# Minibinder design against a Phytophthora retrotransposon gag domain-containing protein

Target sequence: MKFDTGAEDLPVDTNMSTGSPNTGATHVAREDCLHLADPEWEALQRLSTVIGEAAVATMLRTLSPTEQHGVALGFIMKEQRETAARATVSTPSTPRVESLKLHVNSYVGREGEPLLRWLVEVDTAITARRIVDPLSKVAFAMSCLGGRARSWAYGRRLTDPTCFSTYEVFKEELRQAFEPPQNEFRSRAEFLDLQQGKHDVHAYAQRARYLVSNIVTNPIDEATKVVTFMKGLKDGPVKTYLFREYPSTLESAITLAMQEEFSLRQAKLHVNVPLPMPRPTVKPTGGPEPMDLSSATAAG

Starting design: NEELLLAAARFLAFPARFFISIEEEYEASSDDDDGGMTEEEYREQLLDAADFAEDAIDFIREQLRRQRRQ

Co-folded model of the target and the binder:
């Protein structure tokens, strides 16, 4: 409402727009856009039902005539695809021809997706297409994004209209957002494939702690840390014990593993020496003996 | 609100520039073999550009709806 109503005072398009013709500050007449063909103008009027008259009017006042043509064409093609899709269920992606030239796969930003290789492919395509305008280079690169990488780029641009002022700035921001630090990337790969091998449990546990300490941007959840640590243990009584106890955190798993290894080592020493002592009682779990079984069954 | 409208308008320039670059590349091509764009590549690029435009328009619509709720 224009305030509810309309148009008297200051609006710029005040909040409540009621008849579109009455909001003269935001109105753009057909006669002001004679550079657009009638189908293009009509497409922009349909677009205004999607994003609002004020947004379309703003677009018509701020974009060049060539850019306005491109927006109208894009919406027309979107509509044509929607009409075609109703016969075959929405087709989410374009059919892909194995083009001999400069095909660039979408980069979606999944962990491990090779960003730097993708950037080389985009660079090559920009050069081969002879795109020289800085913002047109960014537009091409953005068209090659998908998934959360596309959502990231759209959000950045919408909240800061001056971002991505050049293609080089765009590439750097994309790398900062999606390329993990090299040390963290290497540590994640090594941790997920970690094996005890010939090392004792203490050395194995310290390696696990070190690798996890390097993984800060996208932390691994505790359940995954625990499973990774346990499955990498050497087959034997320590591994069997941990899979029975199934601790909930990496630190608990390390504590139990070191305690069990120490107890096994002490039992071996006592077999070789006249027996003196009760069984090793380093707490094999975090709780008292009776409670250990309760915890295992109750907590899960 | 007015700042979001300006940002949305400037954002629509990106899919529009992609369409423009495709048109310019195709118009500069002959059907010779100096590495121009074929009609099939042109059609594929237009479909990619339509995907970009659709996603951009949908994103703007959602942002404008969120602003109105505020």
């Amino acid at each position: 409402m224009k305030f509810d109503t309309g148009a008297e005072d200051l609006p710029v398009d005040t909040n409540m727009s009621t008849g579109s013709p009455n909001t003269g500050a935001t109105h753009v007449a057909r006669e002001d856009c004679l550079h657009l063909a009638d189908p293009e103008w009509e497409a922009l009027q349909r677009l205004s039902t999607v994003i609002g008259e004020a947004a379309v009017a703003t677009m018509l006042r701020t974009l060049s005539p060539t850019e306005q043509h491109g927006v109208a064409l894009g919406f027309i093609m979107k509509e044509q695809r929607e009409t075609a899709a109703r016969a075959t269920v929405s087709t989410p992606s374009t059919p892909r021809v194995e083009s001999l030239k400069l095909h660039v796969n979408s980069y979606v930003g999944r962990e491990g997706e090779p960003l730097l290789r993708w950037l080389v492919e985009v660079d090559t395509a920009i050069t081969a297409r002879r795109i020289v305008d800085p913002l047109s280079k960014v537009a091409f690169a953005m068209s090659c994004l998908g998934g959360r990488a596309r959502s990231w780029a759209y959000g950045r641009r919408l909240t800061d209209p001056t971002c991505f002022s050049t293609y080089e700035v765009f590439k750097e921001e994309l790398r900062q957002a999606f390329e993990p630090p090299q040390n963290e990337f290497r540590s994640r790969a090594e941790f997920l494939d970690l094996q005890q091998g010939k090392h004792d449990v203490h050395a194995y546990a310290q390696r696990a702690r070190y690798l996890v300490s390097n993984i800060v941007t996208n932390p691994i959840d505790e359940a995954t840390k625990v499973v990774t640590f346990m499955k990498g243990l050497k087959d034997g009584p320590v591994k069997t014990y941990l899979f029975r106890e199934y601790p909930s955190t990496l630190e608990s798993a390390i504590t139990l593993a070191m305690q069990e290894e120490f107890s096994l080592r002490q039992a071996k020493l006592h077999v070789n020496v006249p027996l003196p002592m009760p069984r090793p009682t380093v707490k094999p779990t975090g709780g008292p003996e009776p409670m250990d079984l309760s915890s295992a069954t109750a907590a899960g | 609100n007015e700042e979001l409208l300006l940002a949305a308008a400037r954002f629509l320039a990106f899919p529009a520039r992609f369409f423009i670059s495709i048109e310019e590349e195709y118009e500069a091509s002959s059907d010779d073999d100096d590495g121009g764009m074929t009609e099939e590549e042109y059609r594929e690029q237009l479909l990619d550009a339509a995907d970009f435009a659709e996603d951009a328009i949908d994103f703007i619509r959602e942002q404008l709806r969120r602003q109105r709720r505020q």

The site is mostly helical. The 70-residue binder lays its two helices across a largely nonpolar stretch of the target, from Leu47 to Met77, and a second region that includes Met142, Tyr154 and Leu158. Charged target residues such as Arg81, Arg129 and Arg150 offer salt bridges.

All structures and binding effects described here come from computation, not measurement. Each trial alters the working design, the best one so far. Swaps always refer to the binder, and the residues they contact belong to the target.

## Trial 1: L5F

With L5F, predicted binding to the target gets worse. Leu5, in the first helix, rests against the target's Ala54, Ala55 and Thr58. The variant has no reliable pose, so its contacts are unknown, but a rigid ring may fit this patch of small side chains less well than leucine. Leu5 stays.

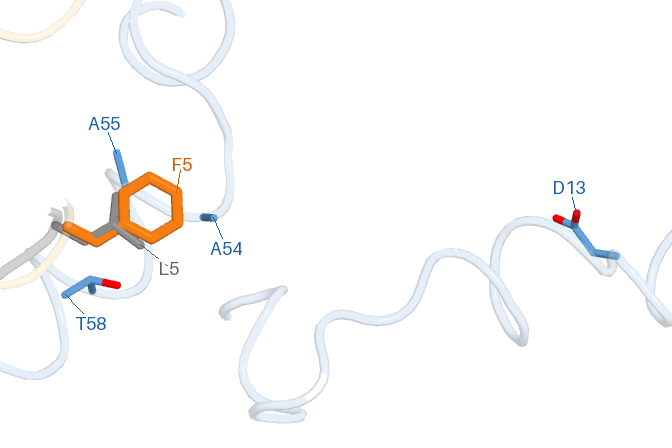
L5F beside the target's Ala54, Ala55 and Thr58, with the old side chain in gray, the new one in orange and target residues in blue. Only one of the repeated predictions is pictured each time, with dashes for its possible hydrogen bonds; the discussion ignores those that don't recur across predictions.

## Trial 2: R10I, E23M, F59L

If the binder takes on R10I, E23M and F59L, its engagement with the target will likely be severely impaired. Arg10 and Glu23 only graze the target, whereas Phe59, in the second helix, lies against Tyr154, Gly155 and Leu158. No dependable complex emerges. Losing that broad aromatic surface is a plausible cause, though two charges disappear with it. None of the swaps is kept.

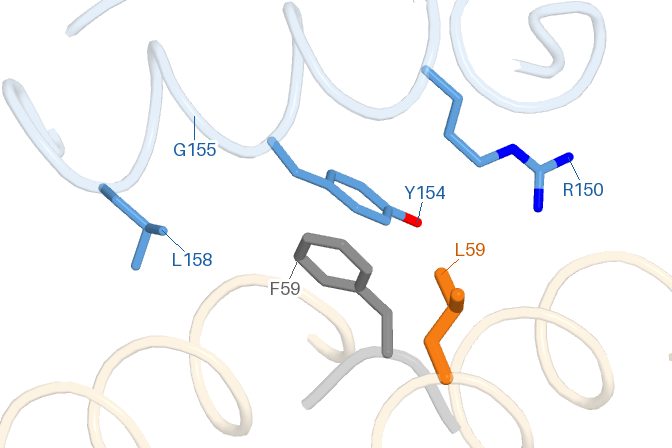
F59L with the target's Arg150, Tyr154, Gly155 and Leu158.

## Trial 3: A13P

A13P gives what is likely a poorer binder than the working design. Ala13 sits within the first helix, just brushing the target's Leu63 and Glu67. Proline lacks the backbone NH needed for a helical hydrogen bond, so it may distort this binding helix. The variant's placement is uncertain, and Ala13 remains.

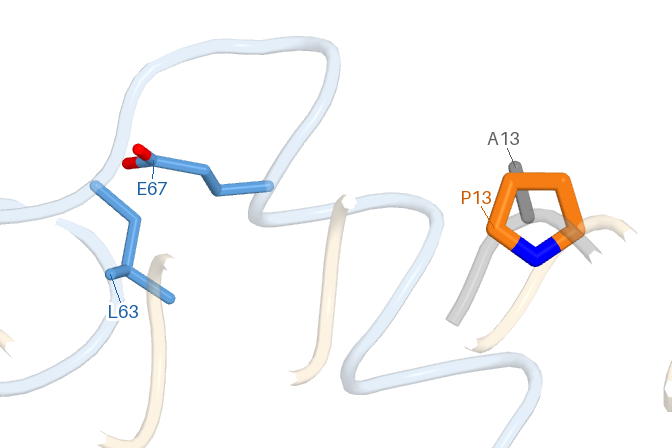
A13P with the target's Leu63 and Glu67.

## Trial 4: A9F

The predicted effect of A9F on binding is negative. Ala9 tucks its methyl group against the target's Thr58 and Met59. There is no trustworthy pose for the variant, but the helices probably approach too closely here to admit a ring. The swap is dropped.

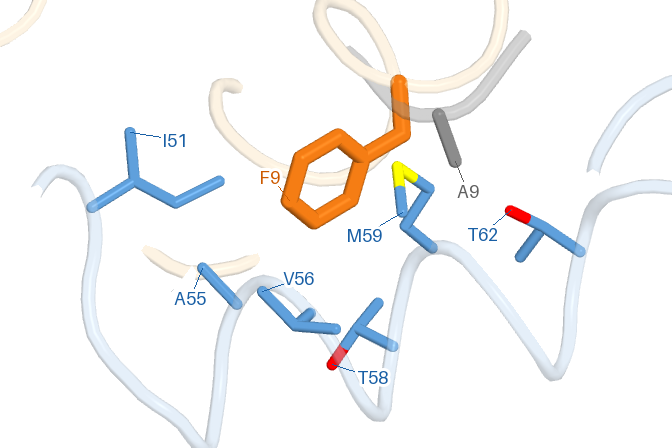
A9F among target residues including Ala55, Thr58, Met59 and Thr62.

## Trial 5: A7F

Modelled binding by the A7F variant far surpasses that of the working design. Ala7, in the first helix, touches only the target's Leu158, while phenylalanine reaches Arg157 as well. The ring probably helps by covering both leucine and the long arginine side chain, outweighing the loss of contacts from the binder's Leu4 to Leu158 and Glu41 to Lys101. A7F joins the working design.

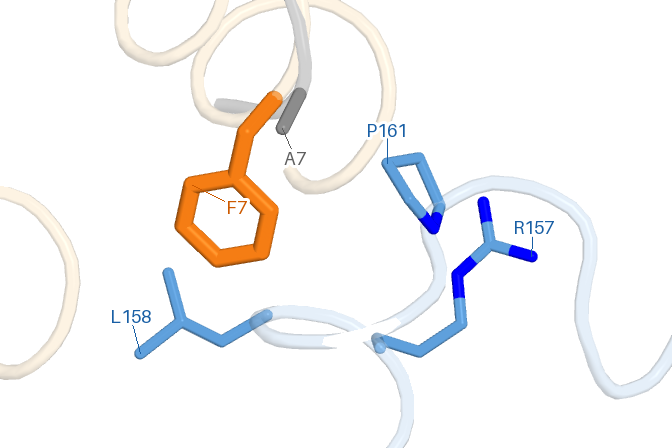
A7F with the target's Arg157, Leu158 and Pro161.

## Trial 6: A9L, Q45L, L47A

In the A9L, Q45L, L47A variant, predicted recognition of the target is much poorer than in the working design. No convincing pose is found, and each swap could contribute. Leucine adds bulk where Ala9 meets Thr58 and Met59, echoing trial 4. In the second helix, Q45L removes the amide that hydrogen-bonds to the target's Arg129, and L47A shortens a side chain resting on Arg81. All are discarded.

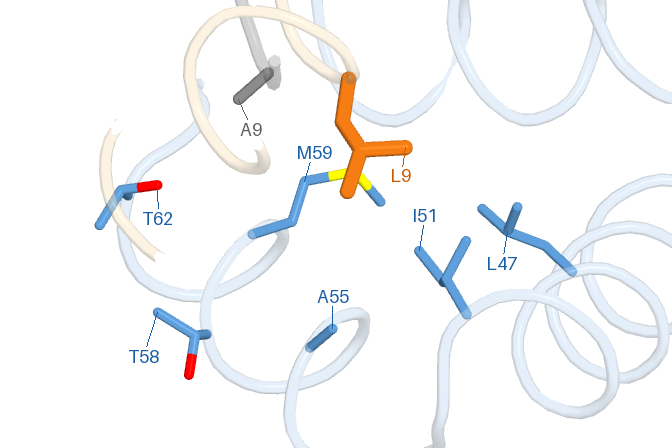
A9L among target residues including Ala55, Thr58, Met59 and Thr62.

## Trial 7: F18E, A53F, I57L

With F18E, A53F and I57L, predicted binding gets better. In the second helix, Ala53 touches only the target's Gly74, whereas Phe53 spans Val71, Gly74 and Phe75. Glycine's lack of a side chain plausibly leaves room for the ring. Leu57 keeps isoleucine's contacts with the target's Leu47 and Phe75 and adds Lys78.

Glu18 gives up phenylalanine's packing on Phe140 and Ser143 and merely skims Leu100 and Lys101. The binder shifts, and its Arg17 loses a salt bridge to Asp133. Fuller packing by the second helix may explain the gain, but no swap is tested alone. All three carry forward.

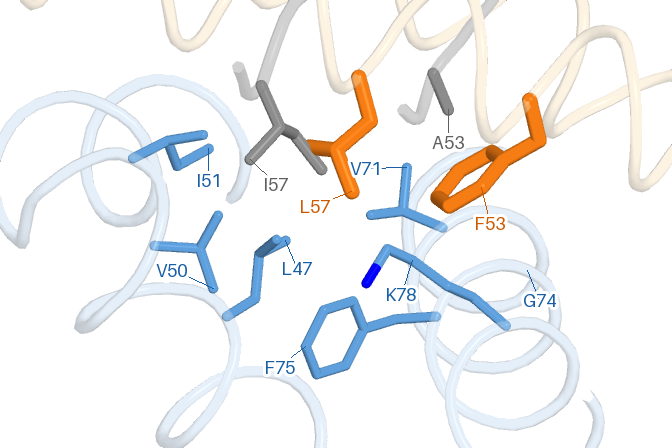
I57L and A53F with target residues including Leu47, Val71, Gly74, Phe75 and Lys78.

## Trial 8: D55K

D55K will likely impair the binder's engagement with the target. Asp55, in the second helix, forms a salt bridge with the target's Arg150 and a hydrogen bond with Tyr154. Lysine finds no stable partner, and the binder moves, its Ile60 losing touch with Ile51. Reversing the charge beside an arginine probably accounts for the decline. Asp55 stays.

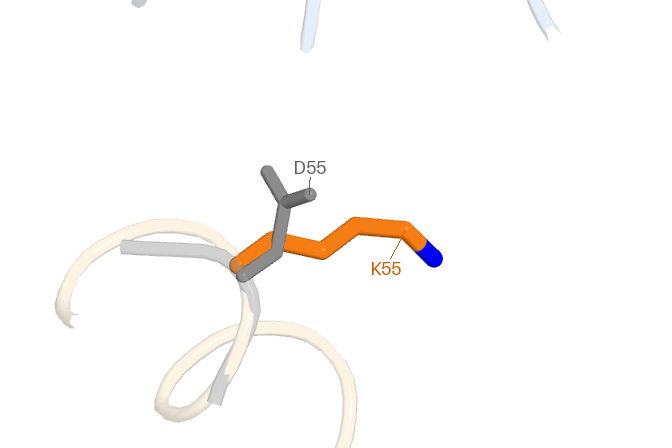
D55K with the old binder laid onto the new pose, where no target residue is close enough to be drawn.

## Trial 9: E2R, A13M, R68Q

E2R, A13M and R68Q together likely make a far poorer binder than the working design. Near the binder's ends, Arg2 trades glutamate's faint contact with the target's Arg61 for packing on the target's Ala7, and Gln68 loses arginine's light touch on Ile51. Met13 meets the same Leu63 and Glu67 as alanine.

The pose shifts, bringing the binder's Glu54 near the like-charged Glu82 and taking its Leu12 off Val71. Methionine may wedge the helices apart, but the contacts do not single out a cause. The working design is unchanged.

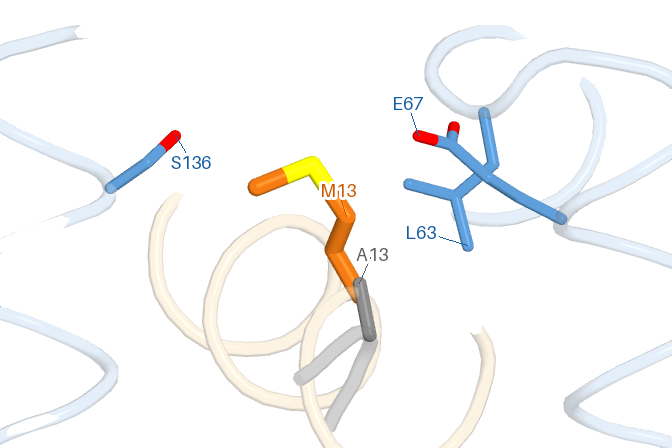
A13M with the target's Leu63, Glu67 and Ser136.

## Trial 10: L57G, E62R, Q63E

The computed effect of L57G, E62R and Q63E is strongly negative. All three lie in the second helix. Glycine removes Leu57's packing on the target's Leu47, Phe75 and Lys78 and tends to destabilize helices. The other swaps alter the charge where Glu62 rests on Leu158 and Gln63 hydrogen-bonds to Arg157. Without a credible pose, the lost leucine is only a suspect. None is retained.

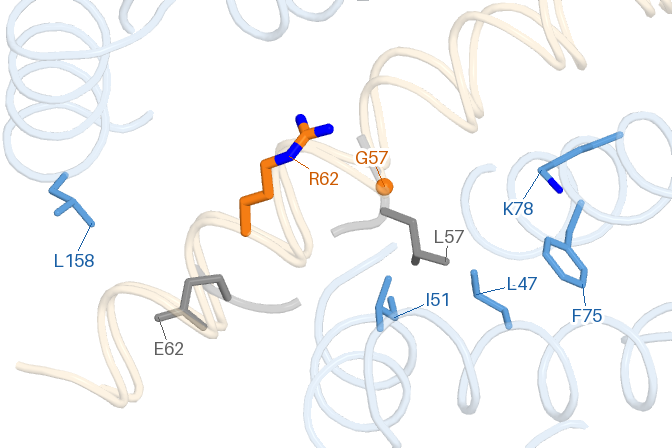
L57G and E62R with target residues including Leu47, Phe75, Lys78 and Leu158.

## Trial 11: E18P, F19Y, L57A

Predicted binding by the E18P, F19Y, L57A variant trails far behind that of the working design. Proline replaces the lightly engaged Glu18 and may bend the first helix. Tyrosine adds a hydroxyl where Phe19 lies on the target's Gly74 and Met77. Alanine suits a helix, but like glycine it cannot replace Leu57's nonpolar bulk. The complex cannot be placed reliably, and the swaps are set aside.

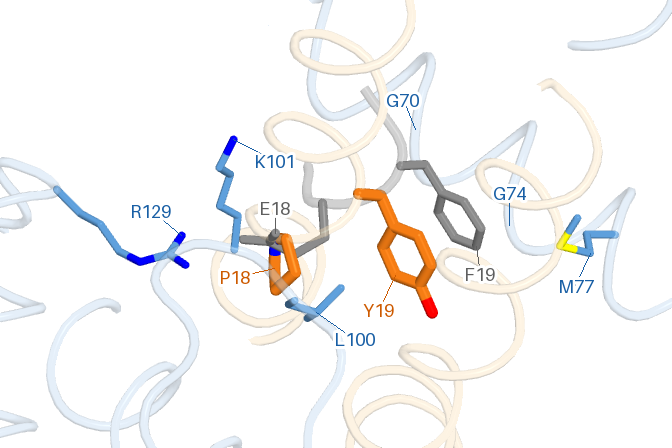
F19Y and E18P, with the variant laid onto the earlier design's pose, near target residues including Gly74, Met77, Leu100 and Lys101.

## Trial 12: F7M, E27Y, R66L

In the F7M, E27Y, R66L variant, modelled recognition of the target is poorer than in the working design. Phe7 rests on the target's Arg157, but methionine makes no lasting contact. Position 27 stays unengaged, and Leu66 loses arginine's marginal contact with Leu158. As the pose changes, the binder's Phe11 leaves Tyr154 and its Leu12 leaves Met59, so looser packing along the first helix may be responsible. The working design stands.

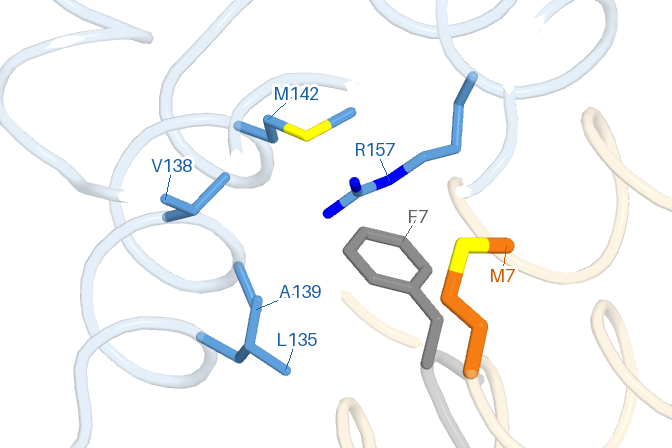
F7M with the target's Leu135, Val138, Ala139, Met142 and Arg157.

## Trial 13: F7A, P15I, D48E

With F7A, P15I and D48E, predicted binding gets better. Pro15 has no steady partner, whereas isoleucine packs on the target's Tyr154 and may make the first helix more regular. In the second helix, Asp48 barely reaches Ser99, while the longer glutamate lies against Leu100.

Ala7 gives up the ring's contact with Arg157, but in the shifted pose the binder's Phe11 gains both Arg157 and Leu158, perhaps making Phe7 dispensable. The reversion may be merely tolerated, since the three swaps are tested together. All enter the working design.

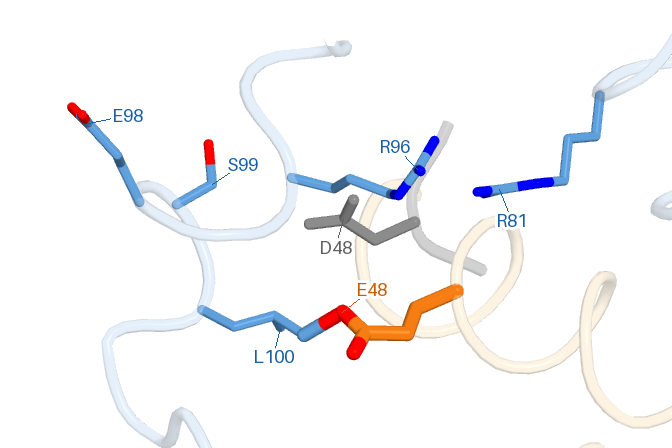
D48E with target residues including Arg96, Ser99 and Leu100.

## Trial 14: A16G, F19Q, E23D

If the binder takes on A16G, F19Q and E23D, its engagement will likely be greatly impaired. These positions share a face of the first helix. Ala16 sits on the target's Gly70 and Val71, Phe19 covers Leu73, Gly74 and Met77, and Glu23 hydrogen-bonds to His69. No firm pose results. Smaller or more polar side chains probably strip too much packing from this face, and none is adopted.

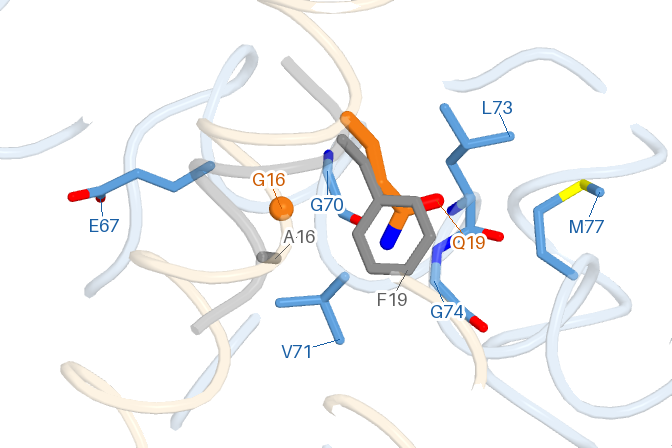
F19Q and A16G, with the variant laid onto the earlier design's pose, near target residues including Gly70, Val71, Leu73, Gly74 and Met77.

## Trial 15: A7G, E23D, E44A

A7G, E23D and E44A yield what is likely a poorer binder than the working design. Positions 7 and 44 have only glancing contacts before and after. Aspartate, one carbon shorter than Glu23, loses the hydrogen bond to the target's His69 and scarcely reaches Leu73. The binder's Glu18 also loses a salt bridge with Arg129. Shorter reach at position 23 is a reasonable explanation, though glycine may also loosen the helix. These swaps are dropped.

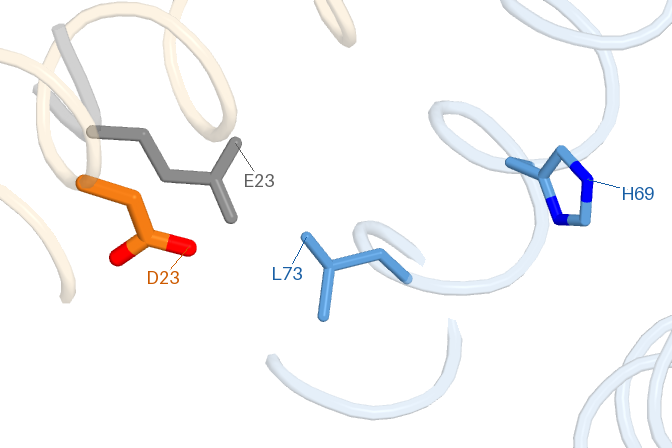
E23D with the target's His69 and Leu73.

## Trial 16: A50L

The predicted effect of A50L on binding is negative. Ala50, in the second helix, meets the target's Met77 and Arg81, and leucine adds Lys78. Elsewhere, the binder's Glu23 loses packing on His69 and Leu73, and its Glu18 loses the Arg129 salt bridge. The extra bulk may disturb the wider fit, so Ala50 stays.

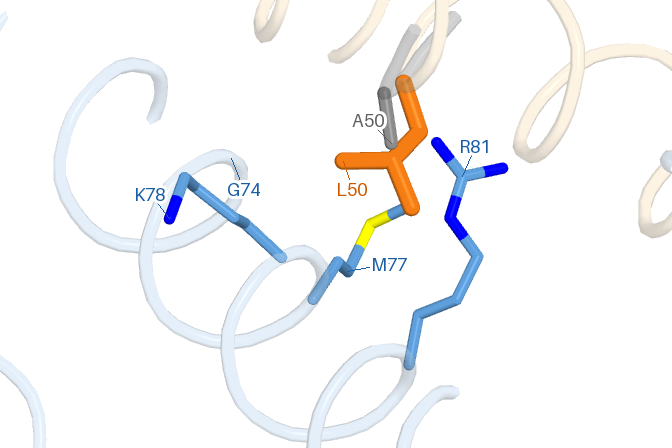
A50L with the target's Gly74, Met77, Lys78 and Arg81.

## The final design

The best design overall comes from trial 13 and is predicted to bind far better than the start, with a confidently modelled interface. It carries P15I, F18E, D48E, A53F and I57L, and position 7 is back to alanine.

Final sequence: NEELLLAAARFLAFIAREFISIEEEYEASSDDDDGGMTEEEYREQLLEAADFFEDALDFIREQLRRQRRQ

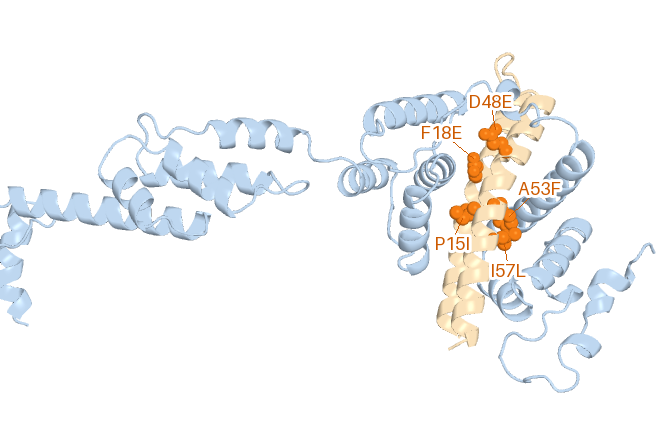
The final complex, with the target in pale blue, the binder in pale orange and side chains that differ from the start as orange spheres.

## What this target wants from a binder

The predictions favor substantial nonpolar side chains on two target surfaces. The binder's Phe19, Phe53 and Leu57 cover the helix bearing Gly74, Phe75 and Met77, while its Phe11, Phe14, Ile15, Phe52 and Phe59 gather around Met142, Tyr154 and Leu158. Support for these comes from grouped swaps or modelled contacts alone. Phenylalanine at position 7 helps the starting design but is dispensable in the final one.

Where the helices approach closely, the predictions favor alanine at binder positions 9 and 50, and probably 13 and 16, with leucine over phenylalanine at 5. Among polar contacts, they favor Asp55 opposite the target's Arg150 and, less certainly, Glu23 reaching His69 and Glu18 and Gln45 meeting Arg129.

They weigh against a positive charge at binder position 55, shrinking position 57, introducing proline or glycine into the binding helices, and adding bulk at close contacts, even when it reaches another target residue.